Substitutions in an antibody Fv against a Sphingosinicella DNA ligase

The target was DNA ligase (ATP) from uncultured Sphingosinicella sp., possibly a single domain of it: MISLNRTGCNRWVVLTRRYALKFPRPTSWRDFLVGLRNNLNEARDGNLSGRCPVIAKAPLGFAIVMPRARILTEIEFAGFDYHGFCREHKVQAEPKPDSFGVVAGRVVAVDYGW

The starting Fv, with its heavy chain (HC) and light chain (LC) each numbered sequentially, was: VH: QVQLQESGPGLVKPSETLSLTCTVSGGSINNDYIDWGWIRQPPGKGLEWIGSIDSSGGADYNPSLKSRVTISVDTSKNQFSLKMNSMTAADTAVYYCARILLGYSPELLAELVGDEDYWGQGTLVTVSS VL: QSALTQPPSVSGAPGQRVAISCTGSSANNGFLLAIHWYQQLPRTAPKLLIYGNSNRMSGVPDRFSGSQSGTSASLVITGLQPEDEADYFCQSHDVILERTVFGTGTKVTVL

Here is the predicted structure of the unmutated complex.
């Protein structure tokens, strides 16, 4: 039902069935400040094309909410035109499957605030 | 055009179980971004959400009703169902099935909603001996 | 139990402006997601009027408008018409508990 993903460098992600809540990682001051910046950047850009939208936010970047995307599989990413996608949407994303997901039948970047 | 239709008994005896089915036509119930829900309205009163289910069978329930409510989905029949145990006179209401709108951005909601609203016409369920 | 709070009734003469508030409770945990508005005419099912705070459904007159700020949302009817007499409900979704929340409902009376 609810899960916490602690694998990100700068943010913890709480996953519900329908949402992803992103919080700055509290493990060091540097990680926390980078997490705040990433949240603020995603909140700023969250309605631009090719991006998973930010649908709610707390002040100062302490939290953001996105719809939960189904993360691309390794096979799906292997067939995905990553360079074309990022060029078309003018989005920065790492070239790996877990940087992209599907929302409402469309591929979107899910980690684009860095 | 998508249509939802409730079916089931209109009269239930006290302590018995209500069983309702919602049939979805004109579209597929199997959609990852649509929640299907049951809502009831006692005569002269407001709307009360009973519960919702997604196409994979994940369900959420109103905590005041959770102990006696079960919602299920059958994607092969394009249907979802409500069972509510231990009915009392206080459960007399019009029962609706509907697509439940989530809290997405206006742009994403515009894609999901289009120009269609997915509510059934409602079925009155009376609990009486 | 916890619902979005609405005034029980509002009224206005034809041509006037009425506003219906929809105020979130602690169940929203500080995140007010998009608000949807339903119109329910007597003895009919609710019909979606406005979704995503401000998007009007096809066929809804532009005298209906919606907005959201903070933990509160508002439905405004300008140029009130007799056919606008109905019950109006707001609806949202709680982020953490993933529960649907309906407002308490507002009866609009046209004088």
């Amino acid at each position: 039902m609810i899960s916490l993903n602690r694998t990100g460098c700068n943010r913890w992600v709480v996953l519900t069935r329908r949402y992803a809540l992103k919080f700055p990682r509290p493990t060091s001051w540097r990680d926390f400040l980078v997490g705040l910046r990433n949240n603020l950047n995603e909140a700023r850009d969250g309605n631009l094309s090719g991006r998973c939208p930010v649908i709610a936010k707390a002040p100062l970047g302490f939290a953001i909410v996105m719809p939960r995307a189904r993360i691309l599989t390794e096979i799906e990413f292997a067939g995905f035109d990553y360079h074309g996608f990022c060029r078309e949407h003018k989005v920065q994303a790492e070239p790996k499957p877990d940087s992209f997901g599907v929302v409402a039948g469309r591929v979107v970047a899910v980690d684009y605030g860095w | 055009q998508v249509q939802l239709q409730e079916s089931g008994p209109g009269l239930v005896k006290p302590s018995e179980t209500l069983s309702l089915t919602c049939t979805v036509s004109g579209g597929s119930i199997n959609n990852d971004y649509i929640d299907w829900g049951w809502i009831r309205q006692p005569p002269g009163k407001g709307l009360e959400w009973i519960g919702s289910i997604d196409s994979s069978g994940g369900a959420d329930y109103n905590p005041s009703l959770k102990s006696r409510v079960t919602i299920s989905v059958d994607t092969s029949k394009n249907q979802f169902s409500l069972k509510m145990n231990s009915m009392t006179a206080a459960d007399t209401a019009v029962y609706y099935c509907a697509r439940i709108l989530l809290g997405y951005s206006p742009e994403l909601l515009a894609e999901l909603v289009g120009d269609e609203d997915y509510w059934g016409q409602g079925t009155l369920v009376t609990v009486s001996s | 139990q916890s619902a979005l709070t609405q005034p029980p009734s509002v009224s206005g003469a034809p041509g006037q402006r009425v506003a219906i508030s929809c105020t979130g409770s602690s169940a929203n945990n500080g995140f007010l997601l998009a608000i949807h508005w339903y119109q329910q005419l007597p003895r009919t099912a609710p019909k979606l009027l406005i979704y995503g705070n401000s998007n009007r459904m096809s066929g809804v007159p532009d005298r209906f408008s919606g907005s959201q700020s903070g933990t509160s949302a508002s439905l405004v009817i300008t140029g009130l018409q007799p056919e606008d007499e109905a019950d109006y409900f707001c609806q949202s979704h709680d982020v953490i508990l993933e529960r649907t929340v309906f407002g308490t409902g507002t009866k609009v009376t046209v004088l």

All structures and binding effects described here were computed, and however plausible, none was measured.

Round 1. LC F31L changed a CDR-L1 phenylalanine that lay against target A56, K57, A63 and V65. Predicted binding improved, and this variant became the template. The leucine kept those contacts and also reached target A58. A branched aliphatic side chain probably fitted this shallow, largely nonpolar patch better than a flat ring.

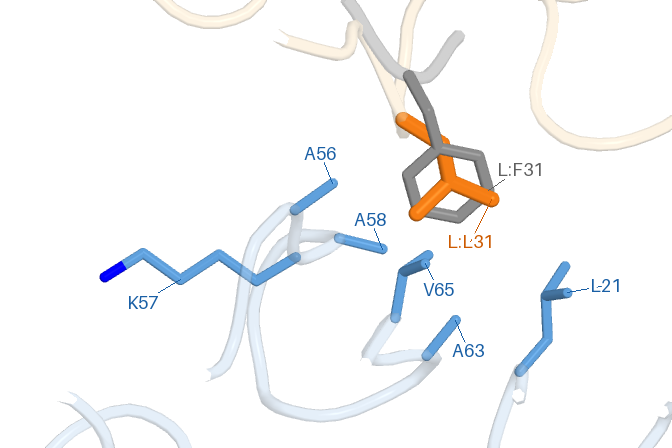
LC F31L is shown with the old side chain in gray, the new one in orange, and target residues, including A56, K57, A58, A63 and V65, in blue. In every panel, a dashed line is a polar contact in that particular model; the text counts only contacts that most of the models share.

Round 2. HC Y33L replaced a CDR-H1 tyrosine that, in the template, rested on target A104 and hydrogen-bonded to its backbone. Predicted binding was essentially unchanged, so the template stayed. Leucine still touched A104 but could not make the hydrogen bond. Elsewhere, the HC G58 backbone gained a bond to target R17, while LC L31 lost touch with target V65. The tyrosine hydroxyl seemed dispensable, although these shifts may have offset its loss.

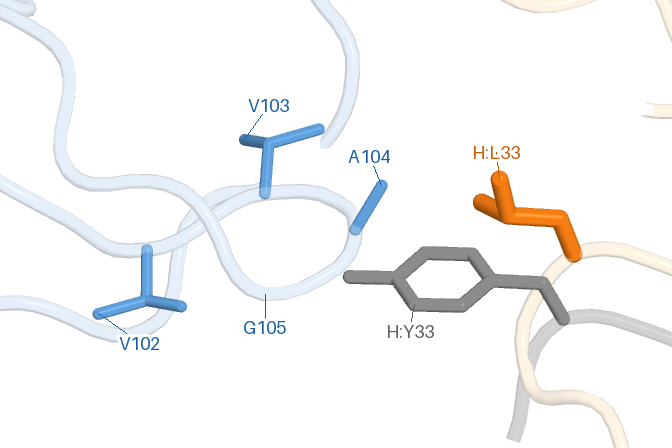
HC Y33L is shown beside target V102, V103, A104 and G105.

Round 3. HC D35P+D60E altered a pair of aspartates: D35 in CDR-H1 formed a salt bridge with target R18, and D60 in CDR-H2 with target R17 and R18. The variant had weaker predicted binding and was dropped. E60 kept its salt bridges, but P35 merely leaned on R18. HC D54 switched from R17 to R18, and LC E98 stopped packing against R18 and target Y19. Losing a negative charge beside the arginines was a plausible cause, as was proline's constraint on the backbone, but neither substitution was tested alone.

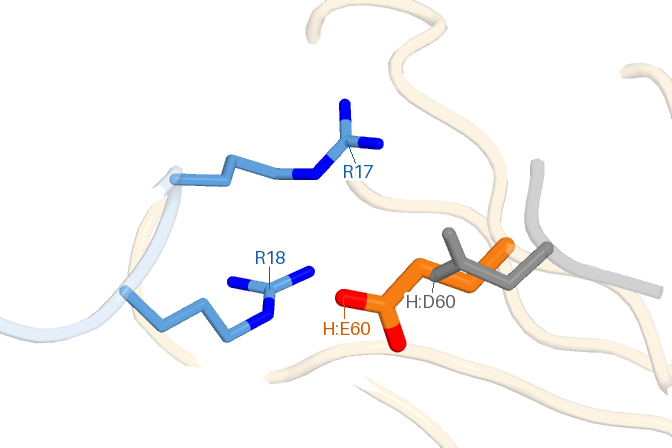
HC D60E is shown with target R17 and R18.

Round 4. HC G58W+LC L33F enlarged a CDR-H2 glycine that grazed target R17 and a CDR-L1 leucine that sat against target Y19 and I55. Predicted binding fell sharply, and the template was retained. The complex could not be modelled with confidence, so there were no new contacts to interpret. Either ring might have crowded the interface.

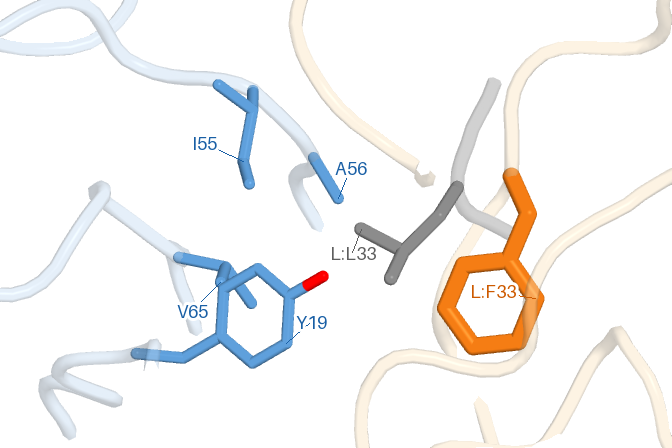
LC L33F is shown with target Y19, I55, A56 and V65.

Round 5. HC Y33W+LC E98N changed the tyrosine on target A104 together with a CDR-L3 glutamate. That glutamate lay along target T16 through Y19, hydrogen-bonding to T16 and to the backbone of R17 and R18. Stronger predicted binding made this pair part of the template. W33 spread across target V102, V103 and A104, whereas N98 only brushed the glutamate's former site. The backbones of HC D32 and I34 now bonded to R18, and HC D35 gained a salt bridge with R17, though HC D60 lost its bridge with R18. The broad indole may have covered the nonpolar patch better, and the shorter, neutral asparagine may have let the arginines settle against the HC. This round could not divide the credit.

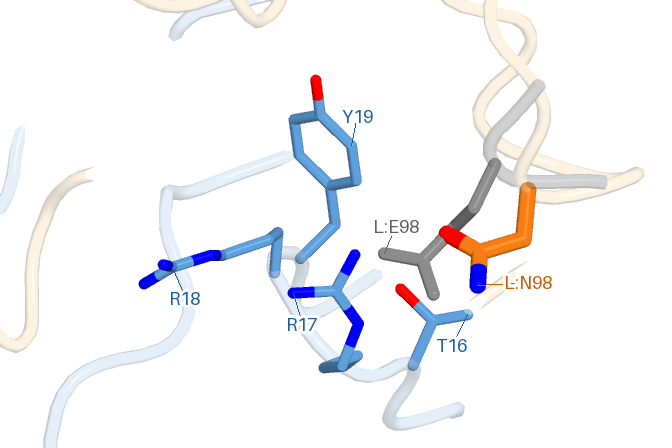
LC E98N is shown beside target T16, R17, R18 and Y19.

Round 6. LC N29I replaced a CDR-L1 asparagine that had no consistent contact with the target. Predicted binding improved, and the substitution was carried forward. Isoleucine only skimmed target A58 and P59. LC N98 settled against target I2 and T16, while HC L108 left target P67 and LC H93 lost its hydrogen bond to target Y19. These contacts did not clearly explain the gain, which may have come from a change in loop shape.

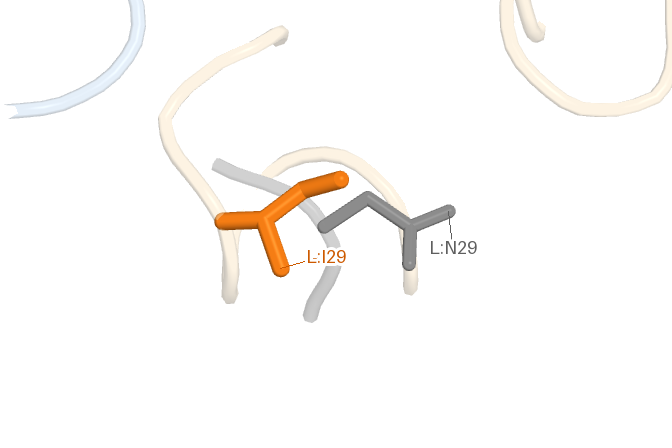
LC N29I is shown, with no target residue near enough to be drawn.

Round 7. LC I96L+N98E changed a CDR-L3 isoleucine with no lasting target contact and the asparagine resting on target I2 and T16. Predicted binding was greatly reduced, and neither was kept. L96 reached target L21, and E98 recovered its hydrogen bonds to T16 and the backbone of R17 and R18. LC H93 bonded to target Y19 again, while HC Y104 lost a bond to the R18 backbone. Added contacts thus did not ensure a better prediction, though the responsible substitution could not be singled out here.

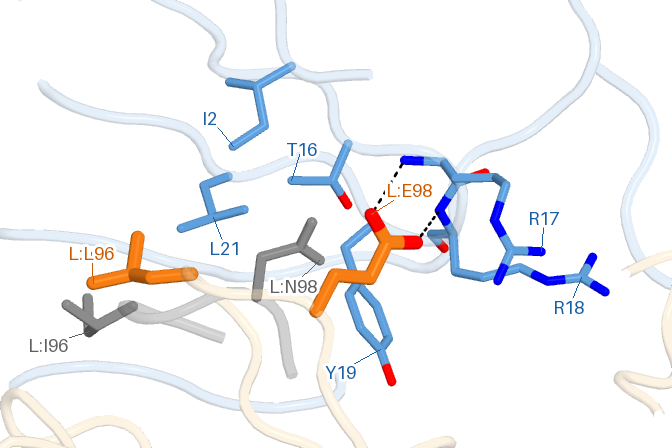
LC I96L+N98E is shown with target I2, T16, R17, R18, Y19 and L21.

Round 8. HC D54R reversed the charge of a CDR-H2 aspartate that formed a salt bridge with target R17. The result was much weaker predicted binding, leaving the template in place. The Fv took a different pose, with R54 paired with target E88 but also pressed against the like-charged target R106. Repulsion from R17 probably disfavored the original arrangement.

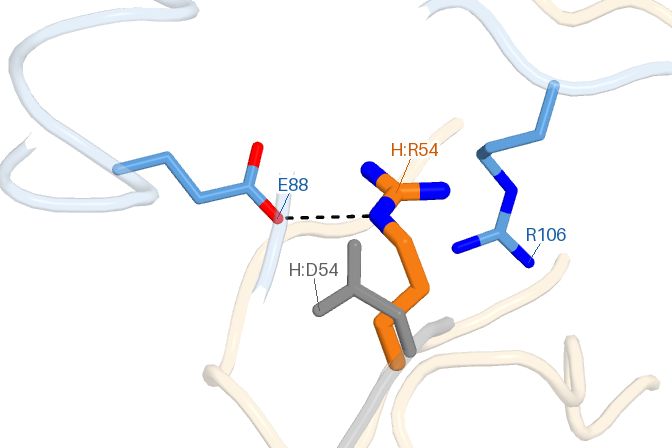
HC D54R is shown with target E88 and R106, with the old binder laid onto the new pose.

Round 9. HC Y104F removed the hydroxyl from a CDR-H3 tyrosine that packed against target Y19 and P67 and hydrogen-bonded to the target R18 backbone. Predicted binding stayed about level, and the tyrosine was retained. Phenylalanine preserved the packing without the bond, and HC D60 made added contact with target R17. The ring appeared to matter more than its hydroxyl.

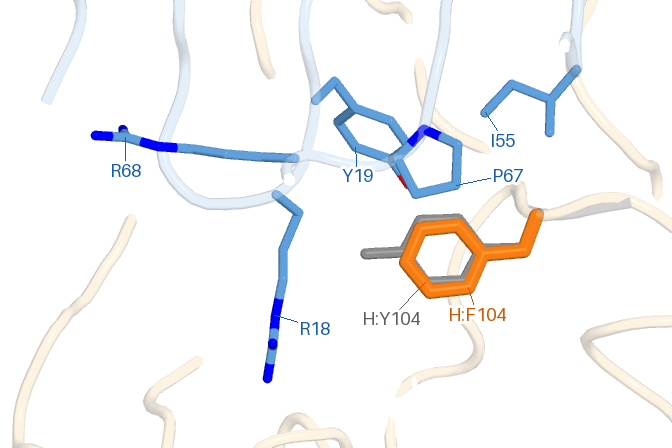
HC Y104F is shown with target R18, Y19, I55, P67 and R68.

Round 10. HC W33F+LC H93Y replaced the tryptophan covering target V102, V103 and A104 and a CDR-L3 histidine lying against target Y19. This pair reduced predicted binding severely and was discarded. No reliable pose emerged. The smaller ring at HC 33 might have lost coverage, or the larger one at LC 93 might have crowded Y19.

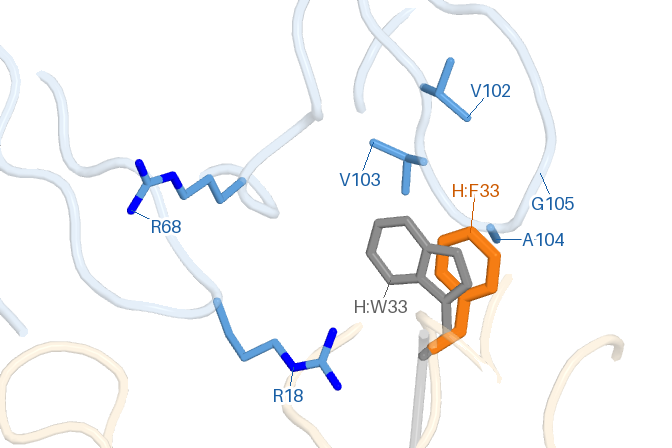
HC W33F is shown with target residues including V102, V103, A104 and G105.

Round 11. HC W33F+LC L32R combined the same tryptophan substitution with one at a CDR-L1 leucine that lightly touched target I55 and A56. Predicted binding was weaker, so the template held. F33 lay on target V103, A104 and G105 but missed V102, and R32 stayed at the margin. HC Y104 lost its bond to target R18, though round 9 suggested this cost little. Reduced coverage or a charge beside nonpolar residues could have been responsible. Because a pose survived with W33F, LC H93Y became the likelier source of the disruption in round 10.

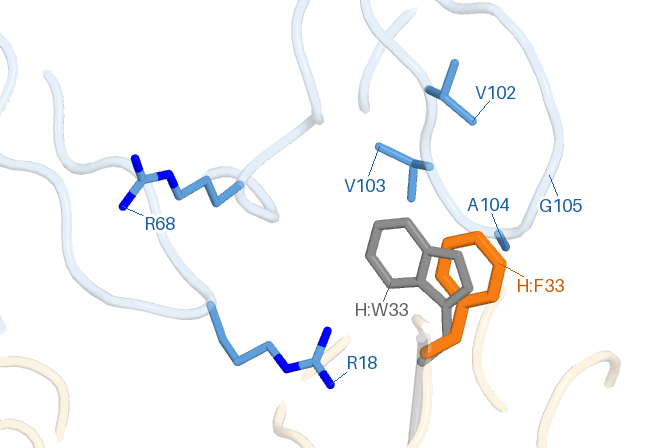
HC W33F is shown near target R18, R68 and V102 through G105.

Round 12. LC N98E, now alone, replaced the asparagine against target I2 and T16. Predicted binding dropped steeply, and asparagine was kept. Glutamate again bonded to T16 and the backbone of target R17 and R18, and it did not touch I2. LC H93 and HC Y104 shifted as in round 7. This substitution was enough to account for that round's loss, and it suggested that E98N had helped in round 5. Partly burying a carboxylate without a salt bridge may have cost more than the hydrogen bonds returned.

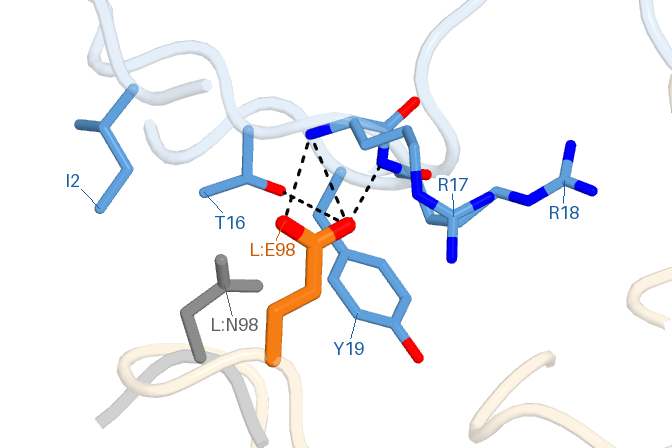
LC N98E is shown with target I2, T16, R17, R18 and Y19.

Round 13. HC S52W enlarged a CDR-H2 serine that just reached target R17. With predicted binding far weaker, the variant was set aside. W52 lay against target R18, HC W33 reached target P67, and LC H93 bonded to target Y19. However, HC D35 and D60 lost their salt bridges with R17, and the HC I34 backbone lost its bond to R18. The indole probably pushed the arginines away from their partners.

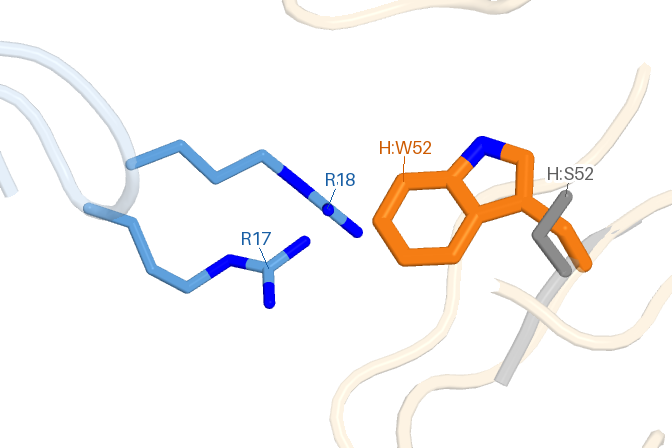
HC S52W is shown with target R17 and R18, with the old binder laid onto the new pose.

Round 14. HC W33F+LC I96L changed the tryptophan on target V102, V103 and A104 and the CDR-L3 isoleucine that lacked a consistent contact. Predicted binding was reduced, and the template remained. F33 again traded V102 for target G105, while L96 made no stable contact. The resemblance to round 11 pointed to W33F, although it was never tested alone.

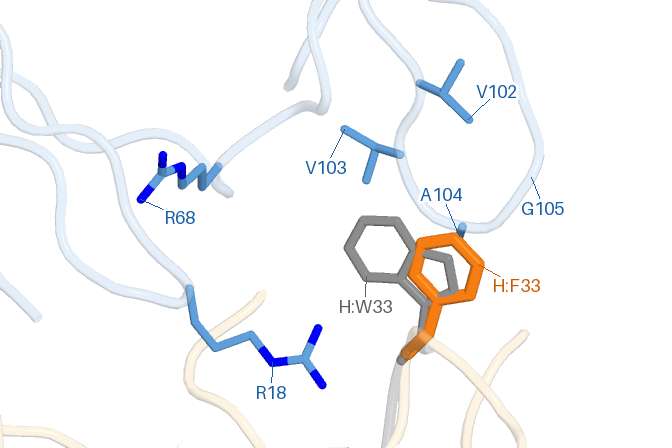
HC W33F is shown alongside target V102, V103, A104 and G105.

The best design was the round 6 template, carrying HC Y33W and LC N29I+F31L+E98N. It had a confidently modelled interface and much stronger predicted binding than the starting Fv.

Its sequence was: VH: QVQLQESGPGLVKPSETLSLTCTVSGGSINNDWIDWGWIRQPPGKGLEWIGSIDSSGGADYNPSLKSRVTISVDTSKNQFSLKMNSMTAADTAVYYCARILLGYSPELLAELVGDEDYWGQGTLVTVSS VL: QSALTQPPSVSGAPGQRVAISCTGSSANIGLLLAIHWYQQLPRTAPKLLIYGNSNRMSGVPDRFSGSQSGTSASLVITGLQPEDEADYFCQSHDVILNRTVFGTGTKVTVL

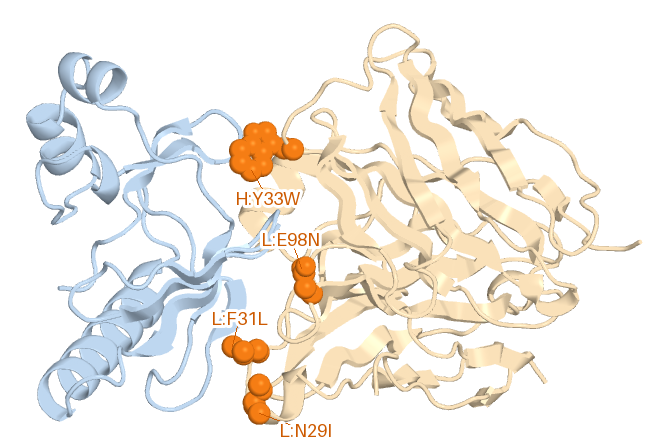
The final complex is shown with the target in pale blue, the binder in pale orange, and side chains that differ from the start as orange spheres.

Overall, the predictions favored meeting target R17 and R18 with acidic side chains at HC 35, 54 and 60, supported by backbone hydrogen bonds from HC 32 and 34. Around this charged center they favored nonpolar packing: tryptophan at HC 33 over target V102 through A104, an aromatic ring at HC 104 against target Y19 and P67, and leucine at LC 31 on target A56 through A58. Neutral asparagine was preferred at LC 98, and isoleucine at the peripheral LC 29. LC L33, H93 and V95 also surrounded target Y19, and HC E111 paired with target R106, though their individual contributions were not isolated.

The clearest things to avoid were a positive charge at HC 54, bulk at HC 52 and glutamate at LC 98. Proline at HC 35, phenylalanine in place of HC W33, and larger rings at HC 58, LC 33 or LC 93 also accompanied weaker predicted binding, but were tried only in combinations.